# Editing a nanobody against the toxin RelE

The target is the addiction module toxin RelE from Actinomycetota: MSRLEAKFTASFGSDLKRMAKRKNRNLVELEKVLELVLENSQKSLNELRQRHRMHTLSGKWAGRKECHVANMGDWLLIWSTDERFAYFERTGTHDELFR

The starting nanobody, numbered sequentially along its chain: EVQLVESGGGVVQPGGSLRLSCAASGFKISSSYVYWYRQAAGIERELIASISLLGITKYVDSVKGRFTISRDNSENTMYLQMNSLRAEDTGLYYCAKGKRLYLDDTYDYLEYIDVWGQGTLVTVSS

This is the structural model for those sequences.
Amino acid sequence: MSRLEAKFTASFGSDLKRMAKRKNRNLVELEKVLELVLENSQKSLNELRQRHRMHTLSGKWAGRKECHVANMGDWLLIWSTDERFAYFERTGTHDELFR
Amino acid sequence: EVQLVESGGGVVQPGGSLRLSCAASGFKISSSYVYWYRQAAGIERELIASISLLGITKYVDSVKGRFTISRDNSENTMYLQMNSLRAEDTGLYYCAKGKRLYLDDTYDYLEYIDVWGQGTLVTVSS
Repeated sequence: MSRLEAKFTASFGSDLKRMAKRKNRNLVELEKVLELVLENSQKSLNELRQRHRMHTLSGKWAGRKECHVANMGDWLLIWSTDERFAYFERTGTHDELFR
Repeated sequence: EVQLVESGGGVVQPGGSLRLSCAASGFKISSSYVYWYRQAAGIERELIASISLLGITKYVDSVKGRFTISRDNSENTMYLQMNSLRAEDTGLYYCAKGKRLYLDDTYDYLEYIDVWGQGTLVTVSS
């Protein structure tokens, strides 16, 4: 497995601006999770599963992954991947992303 | 091939301004960690400004409020706007591309530089 390149959707950009304005939201925590996705190694994927509760979404979100950015404070990340890219699509609270 | 090419250096008077450019090729600057370093004579290279993967900027205290790092994704170029220049700002300025290695659960990290530019000279005359 090789390291992936990041792509960001317009929705992710808007979500990021909203999350950055919130008290107690450390964007370095989000960057750490993005780096785990981009590293795309057995070790980084295991960390996403174990520490960030990564799982695959179904239904209208089929094919995308979701994880928790931190242990506390309802903060999710949604993305998909192919052989070369990670497509970061959304970040925010459960209600914002799944309502 | 991944390359970084600096430009915009020159001679300025104290209190003056310069804008440095760092043109990137072979990768997207918008999806990378990018940095400005400087090196004064007899001193090791010093990190002075960075812009993270998510666009978070950081500055060393000695340039805070005077220097501004930015990027233009459409031009694939990073900039350093330097205002209120002082004699101690004289040096060779490098742009760099790199990665972060996050440490443990503290969210501290180390900078790991992949690519350096060749540098552009800034001289602040006294």

Every structure and effect on binding here is computed rather than measured, reflecting how a structure prediction model rates the interface.

## Trial 1: What do S32->Y and K99->Y do?

Prediction: The pair ranks better and becomes the baseline. Neither S32 in the binder's CDR1 nor K99 in CDR3 has a stable partner, whereas both tyrosines rest against target R3. Aromatic rings plausibly suit arginine's flat, charged tip, though their separate contributions are unknown.

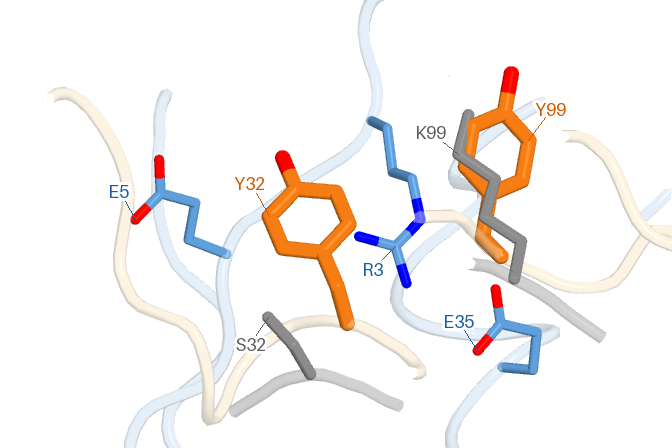
S32->Y and K99->Y near target R3, E5 and E35, with old side chains gray, new ones orange and target residues blue. These views use one predicted model apiece and draw its polar contacts as dashes; the description keeps to bonds found in a majority of the models.

## Trial 2: How does S31->F fare in CDR1?

Prediction: It is inferior by the score. Serine fits against target E5 and A6, hydrogen-bonding to the A6 backbone and, through its own backbone, to target R3. Phenylalanine exchanges all this for contact with target F8, apparently a poor trade.

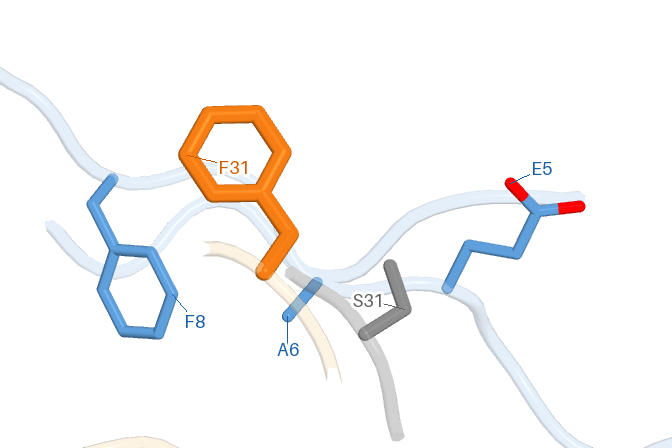
S31->F beside target E5, A6 and F8.

## Trial 3: What about L54->N, Y99->E and D105->H?

Prediction: The effect is strongly negative. In the baseline, CDR2's L54 nestles among target F12, L16, L30, E31 and L34, Y99 meets target R3, and D105 forms a salt bridge with target R51. Polar asparagine probably suits that mostly hydrophobic patch poorly, but the variant cannot be placed reliably, and no single edit can be blamed.

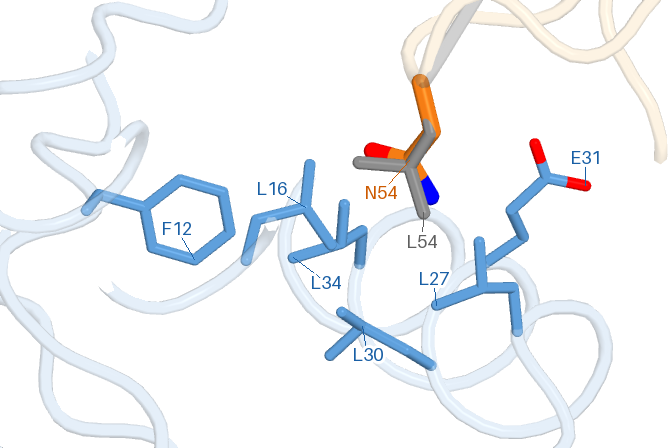
L54->N overlaid on the baseline pose, with target F12, L16, L27, L30, E31 and L34.

## Trial 4: What follows from Y32->R, Y99->L and L101->V?

Prediction: The variant ranks far worse. Binder position 32 leaves target R3 for E5 and the L4 backbone, while binder S31 loses its hydrogen bond to target A6. L99 still meets target R3, and V101, like the leucine, only grazes target E39. Disturbance of CDR1 is one possible cause.

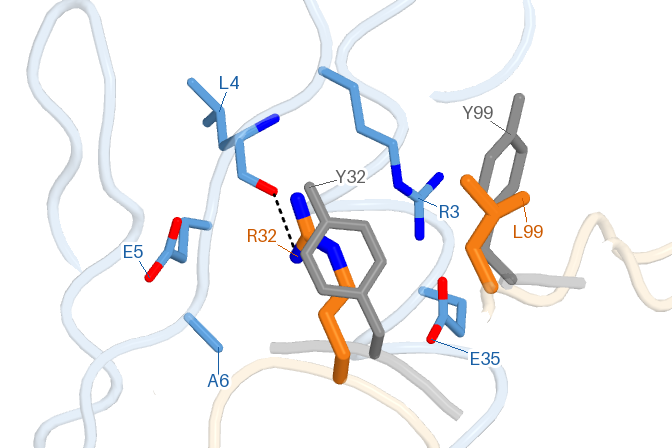
Y32->R and Y99->L with target R3, L4, E5, A6 and E35.

## Trial 5: How do S31->F, I56->K and Y102->E combine?

Prediction: They are heavily disfavored by the calculation. S31->F already ranks worse alone, and the other edits put charges where I56 touches target L27 and Y102 lies against target K32 and E35. The new pose is too uncertain to interpret.

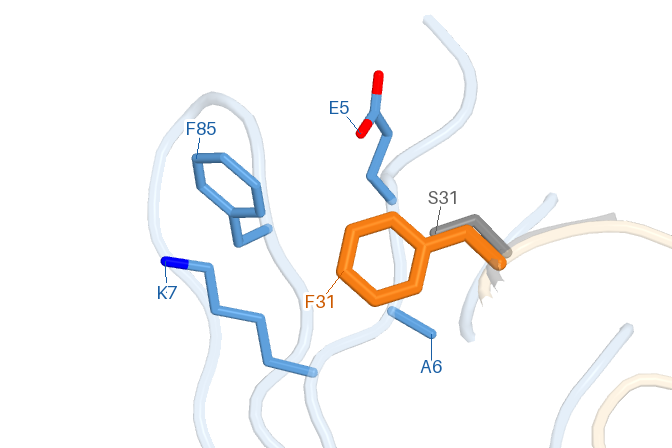
S31->F superimposed on the baseline pose, near target E5, A6, K7 and F85.

## Trial 6: What does Y107->W do in CDR3?

Prediction: It is expected to weaken binding. Tryptophan keeps tyrosine's contacts with target E29 and K32 and adds V28, so the contacts alone do not explain the drop.

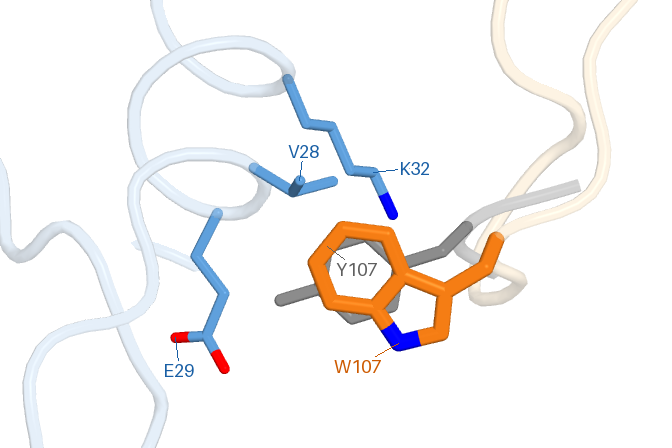
Y107->W beside target V28, E29 and K32.

## Trial 7: What about S31->N, Y102->K and T106->S?

Prediction: This set is far inferior by the score. Of serine's contacts, N31 keeps only the bond to the target's A6 backbone. Position 102 trades target K32 and E35 for a salt bridge with E47, and position 106 loses its backbone bond to target K32. The pose shifts, and the new charge pair seemingly cannot cover the losses.

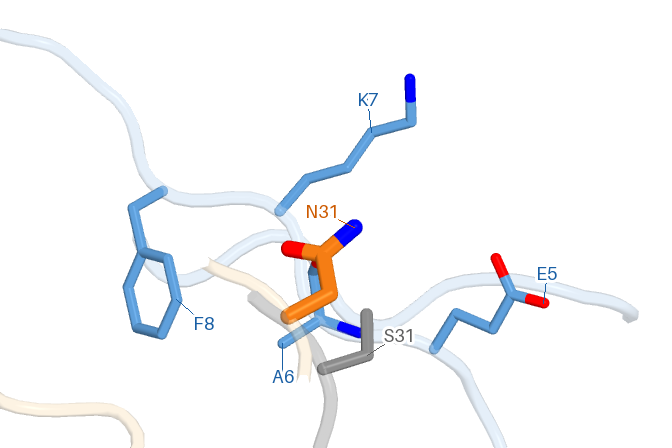
S31->N with target E5, A6, K7 and F8.

## Trial 8: How do Y32->A and L54->W fare?

Prediction: They rank much worse. Alanine removes a ring that leans on target R3, and tryptophan may be too bulky for leucine's place among target F12, L16, L30 and L34. With no dependable pose, both explanations remain guesses.

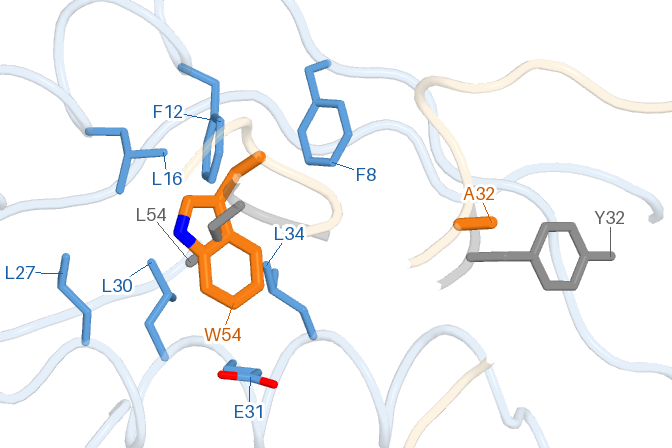
L54->W and Y32->A, with target F8, F12, L16, L27, L30, E31 and L34.

## Trial 9: What does Y102->W do in CDR3?

Prediction: The effect is negative. Tryptophan retains target K32 and E35 and reaches V28, but in CDR1, S31 no longer sits against target E5, nor Y32 against target R3. Accommodating the larger ring may cost contacts elsewhere.

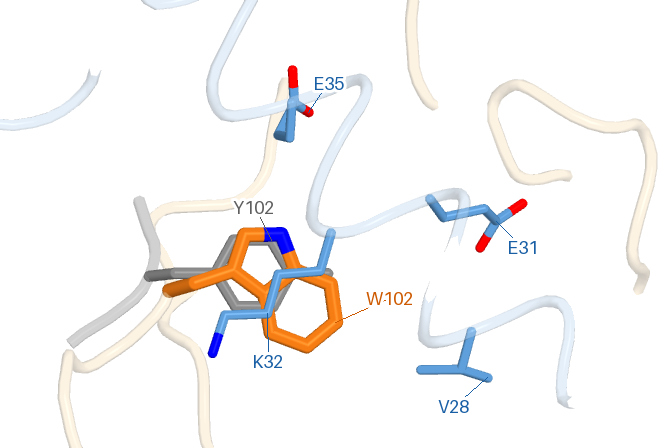
Y102->W near target V28, E31, K32 and E35.

## Trial 10: What follows from S31->R, S52->A and D104->P?

Prediction: The calculation disfavors them. R31 forms a salt bridge with target E5, but loses serine's hydrogen bonds and approaches the target's positive K7. A52 lacks the hydroxyl that bonds to target E31, and P104 touches target K43 without aspartate's salt bridge. The pose also moves, leaving several possible causes.

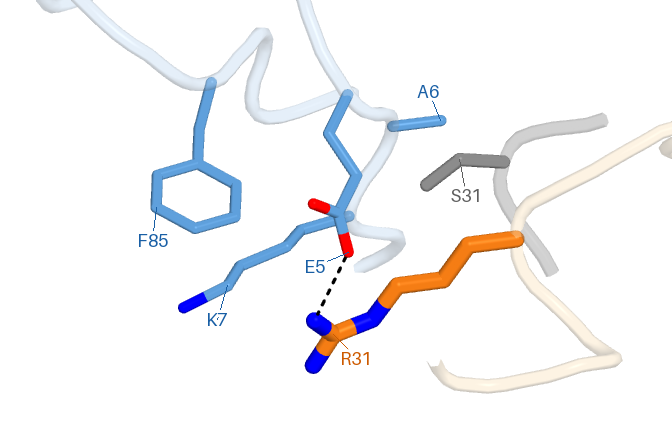
S31->R beside target E5, A6, K7 and F85.

## Trial 11: How does Y107->G fare?

Prediction: It ranks worse. Tyrosine lies against target E29 and K32, while glycine only brushes K32. The binder also loses D104's salt bridge to target K43 and T106's backbone bond to target K32, suggesting that glycine here loosens CDR3.

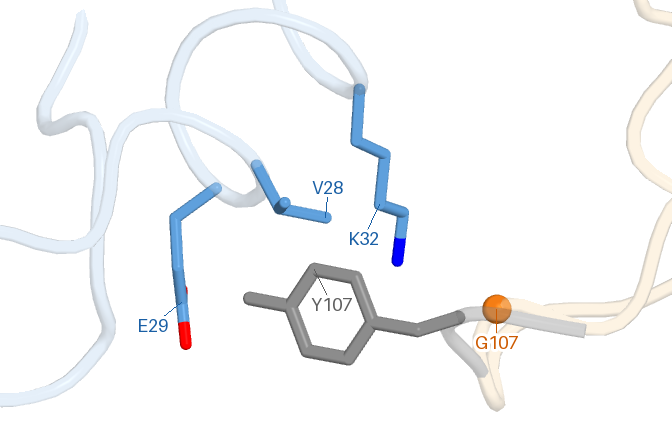
Y107->G with target V28, E29 and K32.

## Trial 12: What does Y102->F do?

Prediction: Binding is predicted to weaken. Phenylalanine stays against target K32 but loses E35. Only the hydroxyl is removed, so tyrosine's polar tip probably helps seat the ring on this charged helix.

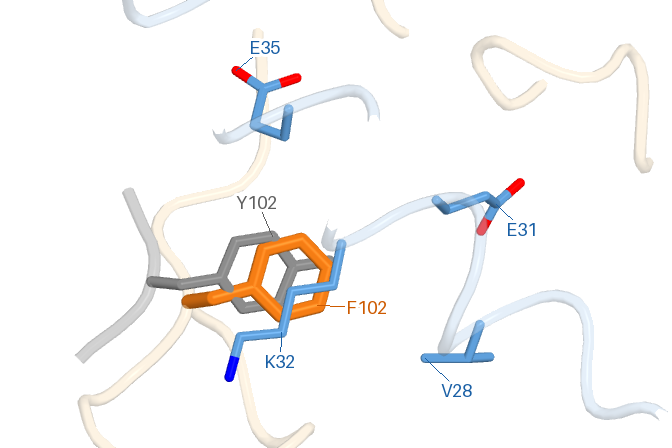
Y102->F near target V28, E31, K32 and E35.

## Trial 13: How do K28->G, L103->D and D104->G combine?

Prediction: They are superior by the score and enter the baseline. In CDR1, K28 hardly reaches target E5, whereas G28 hydrogen-bonds to it through the backbone, and binder S31 gains a bond to it too. In CDR3, position 103 has no lasting contact before or after.

G104 gives up a salt bridge with target K43 but removes a negative charge near target E47. Binder D105 also leaves E47 and stops resting on target R51. Both the added hydrogen bonds and reduced repulsion could contribute.

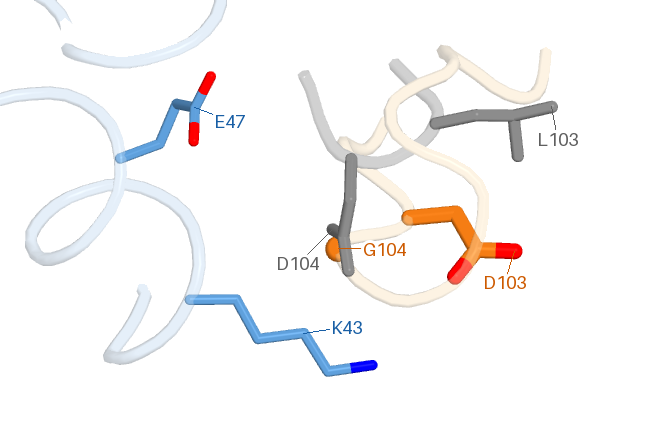
L103->D and D104->G with target K43 and E47.

## Trial 14: What about Y107->D?

Prediction: The effect is positive, and the edit joins the baseline. After the previous edits, Y107 no longer has a stable partner. Aspartate forms a salt bridge with target R51, which seems to outweigh its closeness to the target's negative E47. Binder Y109 also gains contact with target E35.

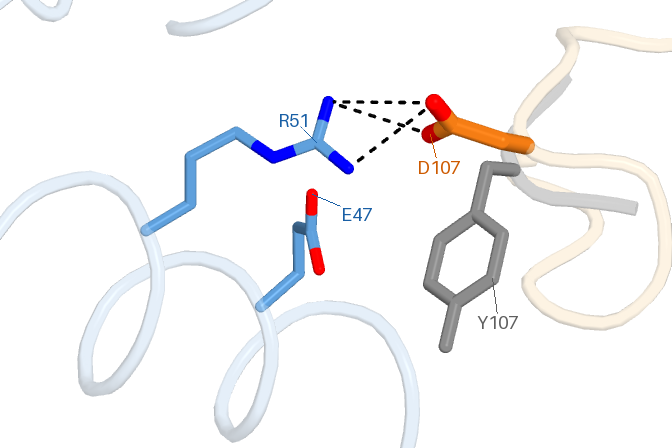
Y107->D beside target E47 and R51.

## Trial 15: What do T106->S and D108->Y do in CDR3?

Prediction: The pair ranks worse. Neither original residue holds the target consistently, nor does Y108, while S106 gains a backbone bond to target K32. Binder Y102 picks up target K32 and E35, but Y33 loses its hydrogen bond to target E35 and L53 lets go of target E31. Those losses may matter more.

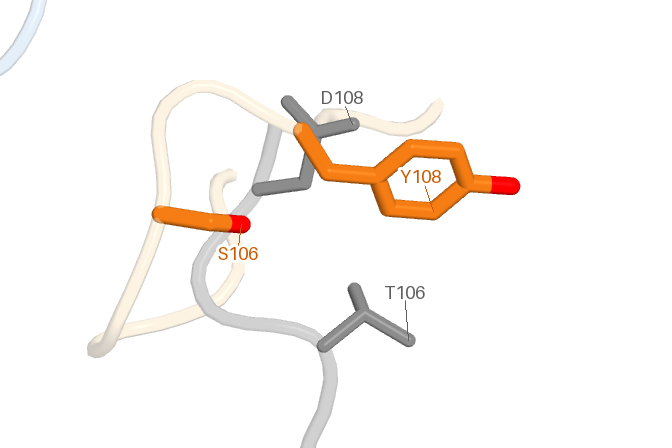
T106->S and D108->Y, with the baseline binder laid onto the new pose.

## Trial 16: How do S30->L and Y109->L fare?

Prediction: The ranking is essentially unchanged, so the baseline stays. In CDR1, L30 settles against target F8, which serine only skims. In CDR3, L109 keeps target K32 and E35 but loses L36 and tyrosine's hydrogen bond to the K32 backbone. Gain and loss may cancel.

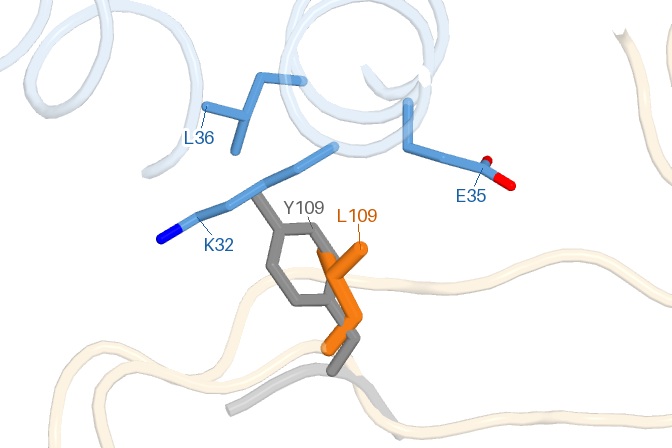
Y109->L with target K32, E35 and L36.

## The resulting design

The best design carries K28->G, S32->Y, K99->Y, L103->D, D104->G and Y107->D. It ranks far better than the start, and its interface is predicted with confidence.

Its sequence: EVQLVESGGGVVQPGGSLRLSCAASGFGISSYYVYWYRQAAGIERELIASISLLGITKYVDSVKGRFTISRDNSENTMYLQMNSLRAEDTGLYYCAKGYRLYDGDTDDYLEYIDVWGQGTLVTVSS

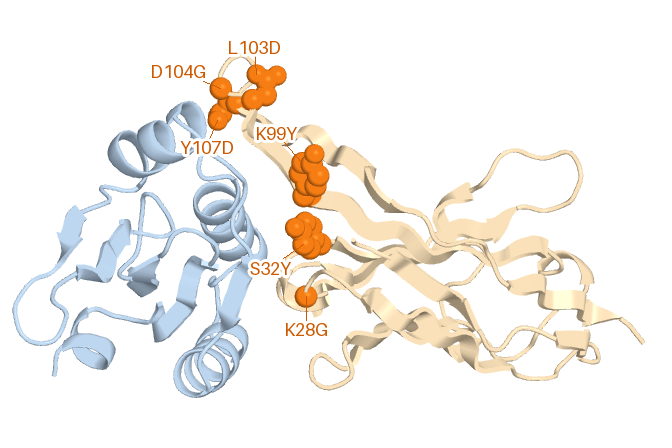
The whole final complex, with the target pale blue, the binder pale orange and side chains that differ from the start as orange spheres.

## What does RelE want from a binder?

Along target R3 to A6, the predictions favor small hydrogen-bonding residues, the binder's G28 and S31, with tyrosines at binder positions 32 and 99 against R3.

On the target's helices, they favor keeping CDR2's aliphatic side chains: L54 among target F12, L16, L30 and L34, L53 against target L38, and I56 against target L27 and V28. Target E31 takes hydrogen bonds from binder Y33, S52 and the CDR2 backbone.

In CDR3, tyrosine is favored over both other rings tried at 102, and in the final model it meets target L36, E39 and E47. Binder Y109 covers target K32, E35 and L36. With the loop already edited at 103 and 104, aspartate is favored at 107, opposite target R51.

The calculations argue against enlarging binder S31 or putting glycine or tryptophan at 107. Replacing binder L54 with a polar or bulky residue also looks unfavorable, though only combined edits test this. Extra contact alone is not enough, as several variants gain a partner and still rank worse.